The site on this bacterial corrinoid adenosyltransferase offered a binder few polar side chains to pair with. It was formed by the target's helical residues A52, G53, I54, A99, L100, E102, L103, M166, V169 and G170 and loop residues P51, L104 and P105. Apart from E102, these present mostly nonpolar surface and backbone, so the problem was to cover that surface without leaving polar groups buried and unpaired.

Target sequence: MSIVTKTGDGGTTGLFGGERLPKDHPRIHAYGTVDELNAAIGVARATSGMPAGINVQLLEIQHMLFRVGGDLATPLTKRAKEDRVSPDHTKKIEGWLSALEELLPPQTAFILPGGSPASASLHLARTICRRAERWVVALSATEEINAEVRVFLNRLGDYLFLAARMTNVGAGIPEQEVEY

Starting sequence of the 71-residue minibinder: DEEEAERFRAALAILREAADELGILFGVIPRKNPNELGELRILDADGKLYVYKYESNDEALALLEAFIKSQ

Predicted starting complex, target first:
Amino acid sequence: MSIVTKTGDGGTTGLFGGERLPKDHPRIHAYGTVDELNAAIGVARATSGMPAGINVQLLEIQHMLFRVGGDLATPLTKRAKEDRVSPDHTKKIEGWLSALEELLPPQTAFILPGGSPASASLHLARTICRRAERWVVALSATEEINAEVRVFLNRLGDYLFLAARMTNVGAGIPEQEVEY
Amino acid sequence: DEEEAERFRAALAILREAADELGILFGVIPRKNPNELGELRILDADGKLYVYKYESNDEALALLEAFIKSQ
């Protein structure tokens, strides 16, 4: 079975629902960056020292990111609402955020991304998540999309930041503050 | 010193394996000033938060180990 279709060789790609767009369209960038984010989370999950509780949450996030990608790839006129990102997905992220906040000290200075491999990888995923969110904003300027996707990605960026902090704090690795 | 820090992290890694089996997360927050205490924060499997004050890394390890054994 071949994954090579050659339909994209002319610089276009297909959406769910049959529409074709240039590969540099904001919609393509948005869900392509979500795909990249999902891969970056996979890298983070593979690092030594990732706490099992966070790893399980990251796995659930990877499944949710397939829904995010599908939502972004499918114009609102083409798909039933049950396949979309919902507030329940965002609430799950918020619950995990709240729990991580209780384990972490208040932050009074900017910190350097880094420390453990787990923390470094999660920080990279966080920055990709921020870029995905920027593409969703760009897309929303010209098309009506599911507003919950942006809310979800915004919360996920915050979660990835706290998870990255937690993978150092739980390992006894000091957080390094920025020096000016 | 660095030898103490490495020994501390190695001990934490062992305890993290036990904590993972119980669904427990924890954070070790060192003191900022010599006249303050550090904090060991533990979130159990039911989401309940426990906060313990400690003076030394050995005390933090002992508190964490005792918590794990109590589960």

All structures and binding changes here came from computational prediction, and none was measured. Each design was made from, and compared with, the best one so far, called the parent.

## Design 1: R41→K

The predicted effect of R41→K was weaker engagement of the target. From the binder's second strand, R41 had hydrogen-bonded to the backbone of target E102 and L104 while lying against L103. The lysine variant could not be placed reliably. Lysine keeps the charge, but probably could not bridge backbone carbonyls as the broad guanidinium group did.

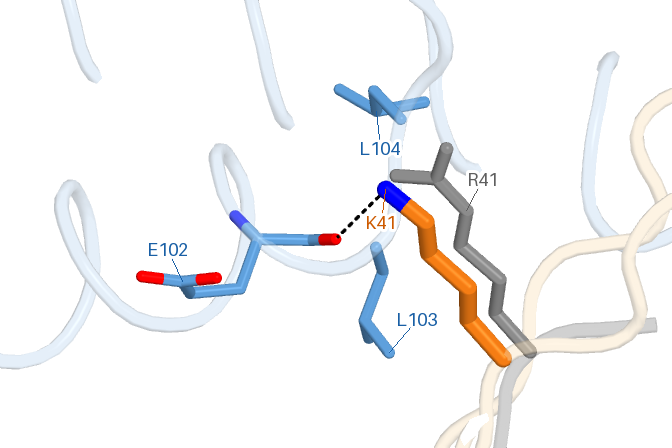
R41→K near target E102, L103 and L104, with the old side chain in gray, the new one in orange and target residues in blue. In every panel, a dashed line is a polar contact in that particular model; a bond that most other predictions lack is treated as absent in the text.

## Design 2: R9→H/F26→L

Following R9→H/F26→L, the target was predicted to be bound far less well. R9, in the binder's first helix, had rested on target G172, while F26, in the first strand, only grazed target L103, M166 and G170. No dependable model of the complex emerged, and the loss could not be assigned to either edit.

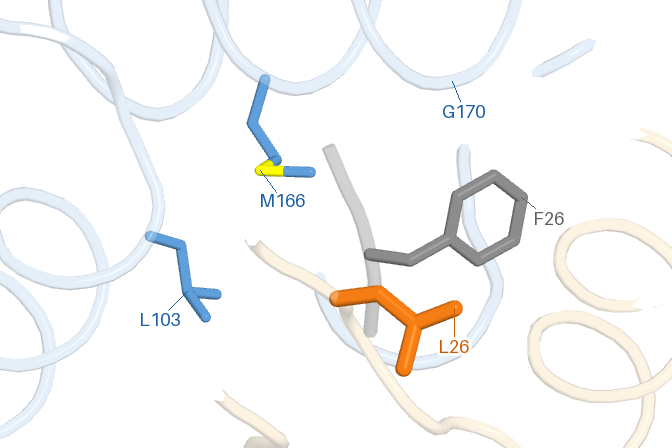
F26→L beside target L103, M166 and G170.

## Design 3: L49→V

Predicted binding after L49→V improved. Both side chains lay against target E102 from the binder's third strand, and binder L25 now also reached target P51. Valine is shorter and well suited to strands, so it may have let the sheet settle more closely. This design became the parent.

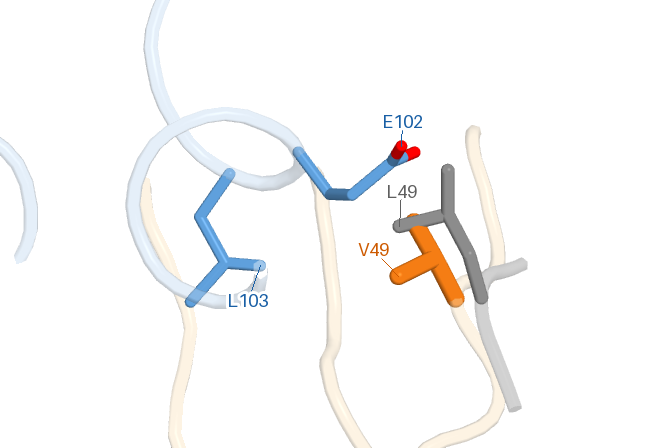
L49→V beside target E102 and L103.

## Design 4: G23→Q

In modelled binding, the G23→Q variant was impaired. Neither residue made lasting contact with the target from this binder loop, so the contacts offered no explanation. The loop may need a backbone conformation that glycine adopts more easily.

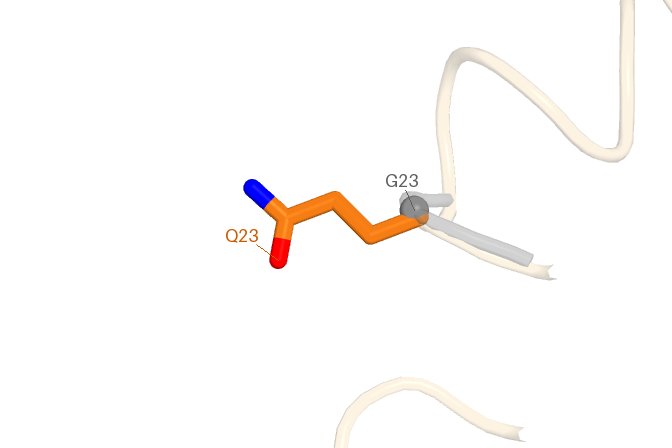
G23→Q, with no target residue close enough to be drawn.

## Design 5: I29→V

With I29→V, the predicted affinity fell. Both residues touched target P105 from the binder's first strand. Valine is one carbon smaller and presumably covered less of the proline ring.

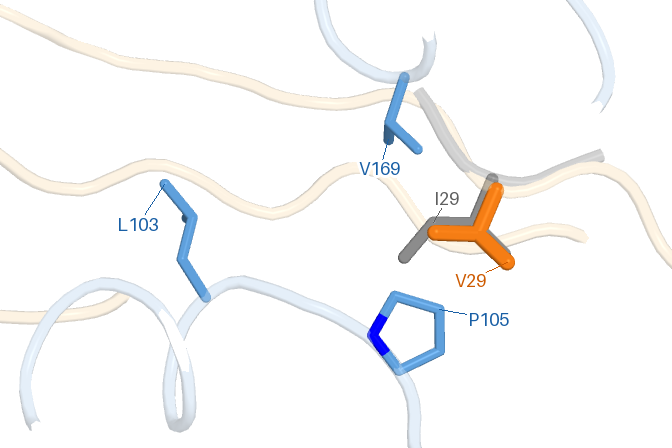
I29→V among target L103, P105 and V169.

## Design 6: V28→T

The effect of V28→T on computed target engagement was favorable. This first-strand position kept its backbone-to-backbone hydrogen bond with target V169, and the changes lay elsewhere. Binder R41 gained a hydrogen bond to the target's L103 backbone and a contact with P105. Binder V49 picked up target L103, while binder L25 lost it. The new hydroxyl had no evident partner on the target, so the benefit was probably indirect. T28 was carried forward.

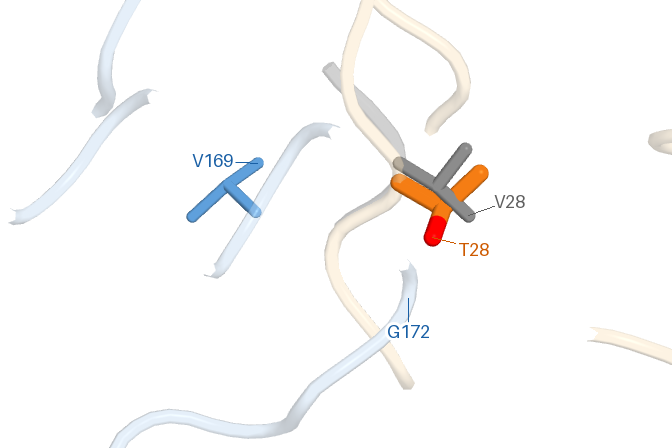
V28→T near target V169 and G172.

## Design 7: R16→W

Following R16→W, the target was expected to be held less well than by the parent. In the binder's first helix, arginine had touched target P51, and tryptophan spread over P51, M166 and G170, but the binder shifted. Its R9, D20 and I29 gained contacts with target P174, P51 and L104, respectively. However, its L25 left target P51 and I54, and its T28 lost the backbone bond to target V169. Fitting the large ring into this parent apparently cost more than it returned.

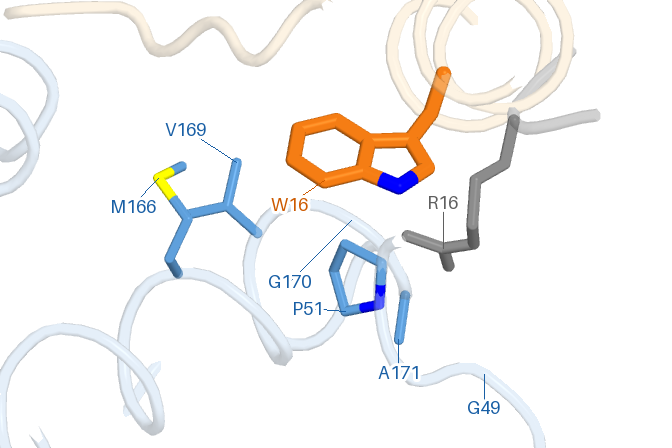
R16→W among target P51, M166, V169 and G170.

## Design 8: G27→N/I29→F

After G27→N/I29→F, modelled binding improved. Binder G27 had only brushed target M166, V169 and G170, whereas N27 hydrogen-bonded to the target's L103 backbone and leaned on V169. Binder F29 covered target L103, L104 and P105, where isoleucine had met only the proline.

The binder moved, bringing its R16 against target G170 and its L25 against target M166. Its R41 traded a backbone bond at target L103 for one at E102, its R9 left target G172, and its T28 lost the bond to target V169. An amide for exposed backbone and a ring for nonpolar surface both made chemical sense, though their shares of the gain were not separated. Both edits passed into the parent.

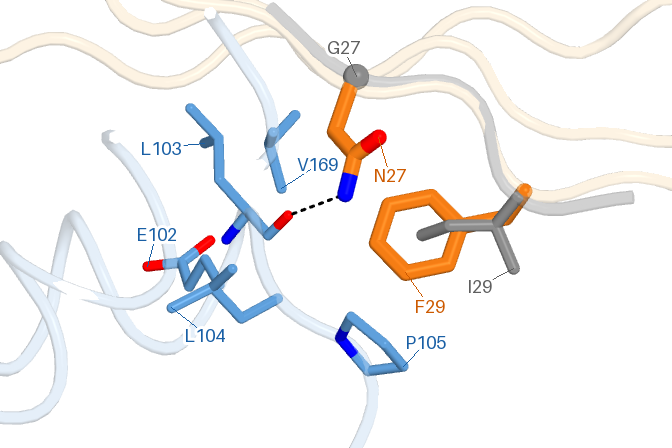
G27→N/I29→F near target E102, L103, L104, P105 and V169, with the old binder laid onto the new pose.

## Design 9: F29→H/L43→I

The F29→H/L43→I variant was predicted to bind more weakly. Binder H29 stayed on target L104 and P105 but exchanged nonpolar contact with L103 for a hydrogen bond to its backbone. In the second strand, I43 added target L100 to the A99 and L103 that leucine had touched, while binder V49 lost target L103. Poorer coverage of L103 may have mattered, and either edit could have been responsible.

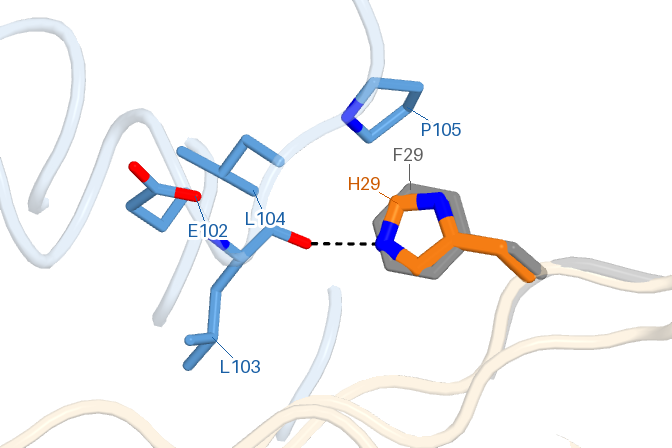
F29→H beside target E102, L103, L104 and P105.

## Design 10: L25→F

With L25→F, the computed affinity dropped sharply. Leucine, in the binder's first strand, had nestled among target P51, I54 and M166. Phenylalanine kept I54 and M166 but met G53 instead of P51. The rigid ring was probably a poor fit for this space.

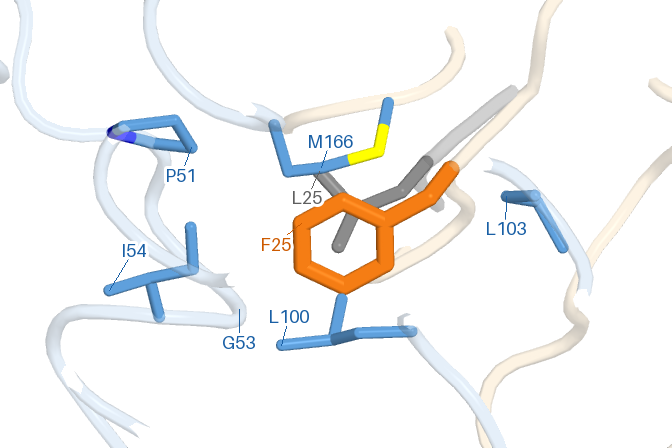
L25→F among target P51, G53, I54, L100, L103 and M166.

## Design 11: L25→Y

The predicted effect of L25→Y was a large loss of engagement. The parent's leucine contacts with target P51, I54 and M166 gave way to a complex too uncertain to interpret. Tyrosine likely shared the shape problem of phenylalanine and also brought a hydroxyl into nonpolar surroundings.

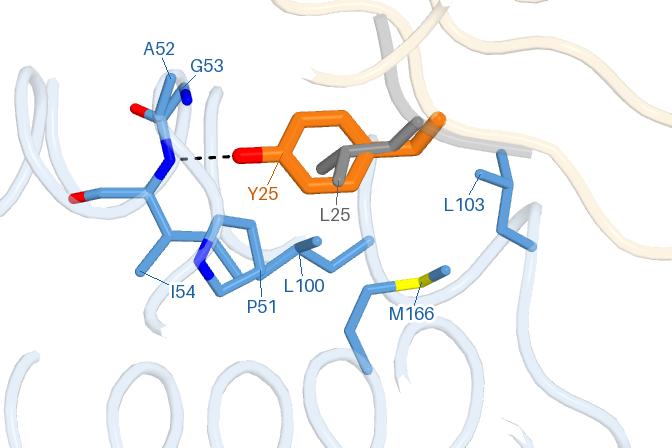
L25→Y near target P51, G53, I54, L100, L103 and M166.

## Design 12: R16→L/F29→E

Following R16→L/F29→E, predicted binding was far worse, and the binder had no well-defined placement. In the parent, R16 had touched target G170 and hydrogen-bonded to its backbone, which a leucine side chain cannot do. Glutamate put a charge where binder F29 had covered target L103, L104 and P105. Either change could plausibly have been costly.

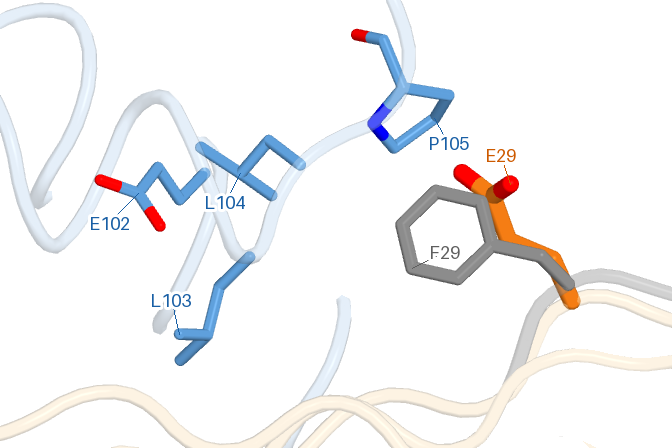
F29→E beside target E102, L103, L104 and P105.

## Design 13: L25→M

Computed binding after L25→M remained comparable. Methionine kept target I54 and M166, gave up P51, and reached G53 and L100. Phenylalanine had also lost P51, so that contact alone was unlikely to explain its much poorer result. A flexible aliphatic chain seemed to fit where rings did not. The parent kept L25.

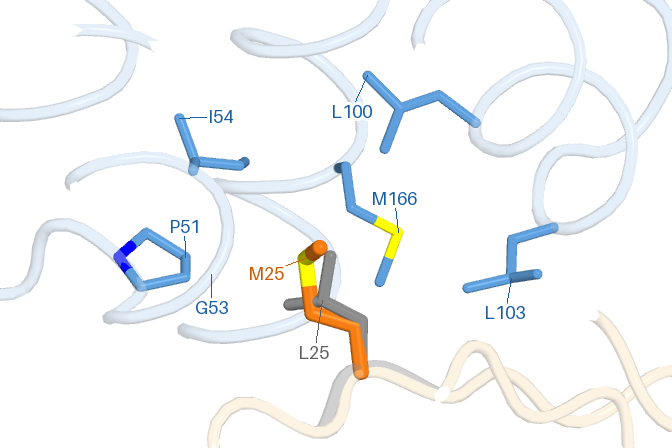
L25→M among target P51, G53, I54, L100, L103 and M166.

## Design 14: R16→Y/F29→Y

In predicted binding, the R16→Y/F29→Y variant was severely impaired. Binder Y16 still touched target G170 but lacked arginine's backbone bond. Binder Y29 kept target P105 and replaced nonpolar contacts with L103 and L104 by hydrogen bonds to their backbone. As in design 9, new polar bonds at position 29 accompanied a worse result, though a second edit again obscured the cause.

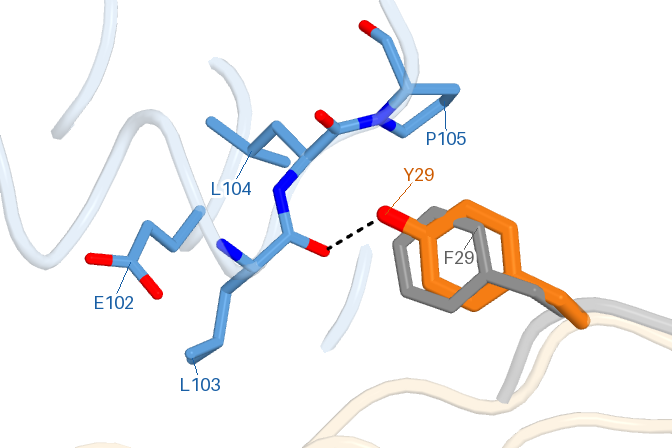
F29→Y beside target E102, L103, L104 and P105.

## Design 15: R16→W

With R16→W, now on a parent carrying N27 and F29, the predicted affinity rose. Tryptophan gave up arginine's hydrogen bond to target G170 but lay across P51, M166 and G170. It had reached the same residues in design 7, yet this time the binder held its position and its L25 kept its contacts. The rearrangement in design 8 had probably made room for the ring, showing how an edit's value can depend on its background. W16 was carried forward.

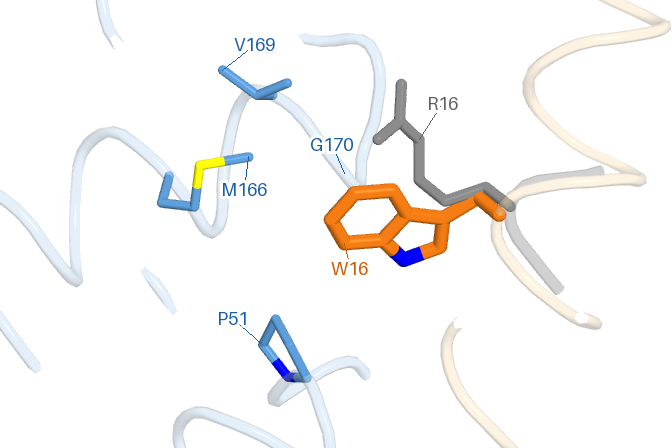
R16→W among target P51, M166, V169 and G170.

## Design 16: W16→Y/N27→G

The effect of W16→Y/N27→G on modelled engagement was strongly unfavorable. Binder Y16 touched the same target residues as tryptophan, but binder G27 lost the backbone bond to target L103 and the contact with V169, leaving only a glancing touch on L103. Binder L25 came away from target P51, I54 and M166. New contacts from binder R9 to target G172 and P174, and from binder D20 to target P51, evidently did not compensate. The edits' separate costs were unresolved.

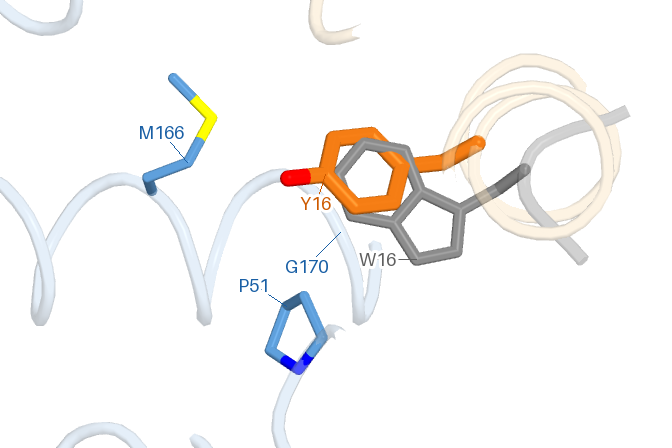
W16→Y beside target P51, M166 and G170.

## Design 17: Y50→H

Following Y50→H, the target was predicted to be bound about as well as before. Neither side chain at this third-strand position made consistent contact with the target, in keeping with the neutral result. The parent kept Y50.

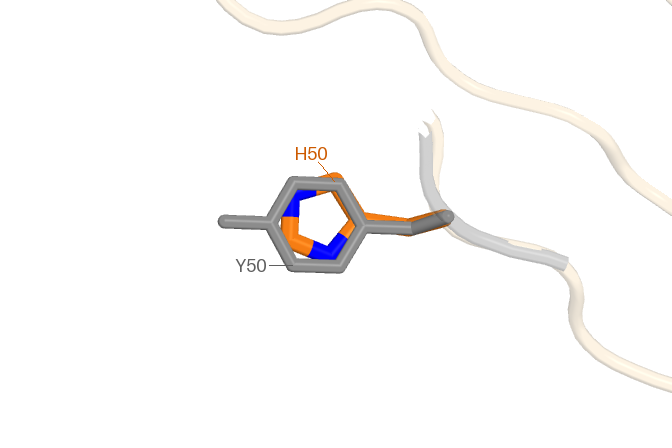
Y50→H, with no target residue near enough to be shown.

## Design 18: W16→F

Predicted binding after W16→F deteriorated greatly. Phenylalanine still touched target P51, M166 and G170, and binder D20 gained contacts with target P51 and A52. However, binder L25 lost target P51 and I54, and binder R41 no longer lay against target L103. The larger indole may have been needed to seat the binder so that these other contacts could form.

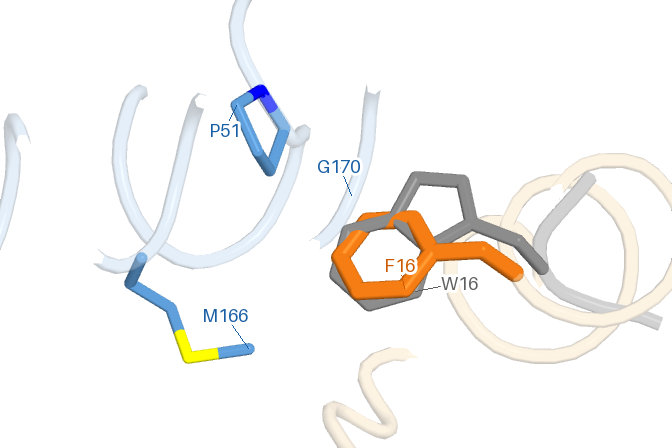
W16→F beside target P51, M166 and G170.

## What the predictions favored

The best design overall was design 15, which carried R16→W/G27→N/V28→T/I29→F/L49→V. Its interface was modelled with confidence, and it was predicted to bind far better than the start.

Final sequence: DEEEAERFRAALAILWEAADELGILFNTFPRKNPNELGELRILDADGKVYVYKYESNDEALALLEAFIKSQ

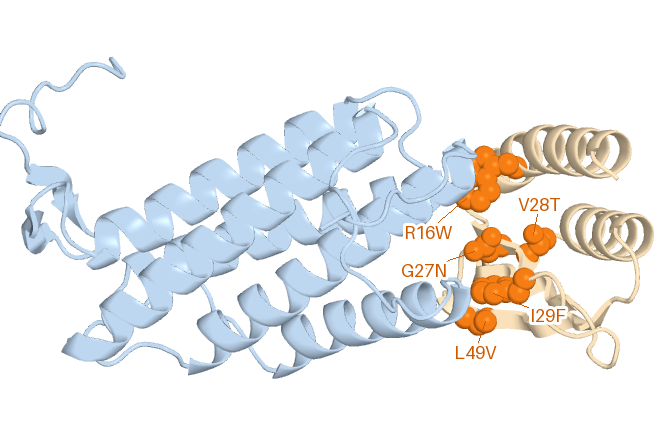
The whole final complex, with the target in pale blue, the binder in pale orange and side chains that differ from the start as orange spheres.

The predictions favored close nonpolar coverage of this site, supported by hydrogen bonds to the target's backbone. Around target P51, I54, M166 and G170, they favored leucine or methionine at binder position 25 and tryptophan at 16, the latter only once N27 and F29 were present. That pair supplied an amide for the target's L103 backbone and a nonpolar ring over L103, L104 and P105.

Binder R41 bonded to the target's E102 backbone, and binder L43 and a compact V49 covered target A99 and L103. Binder D20 bonded to the target's A52 backbone, though it was never varied. Threonine at binder position 28 had helped when introduced, but ended with no steady target contact.

The binder edits to avoid, by these predictions, were aromatic rings at 25, phenylalanine in place of W16, lysine at 41, valine at 29 and glutamine in place of G23. Polar or charged residues at 29 were also suspect, although they were only tried alongside other edits. Extra contacts were a poor guide by themselves, particularly when they came with binder L25 pulling away from target I54.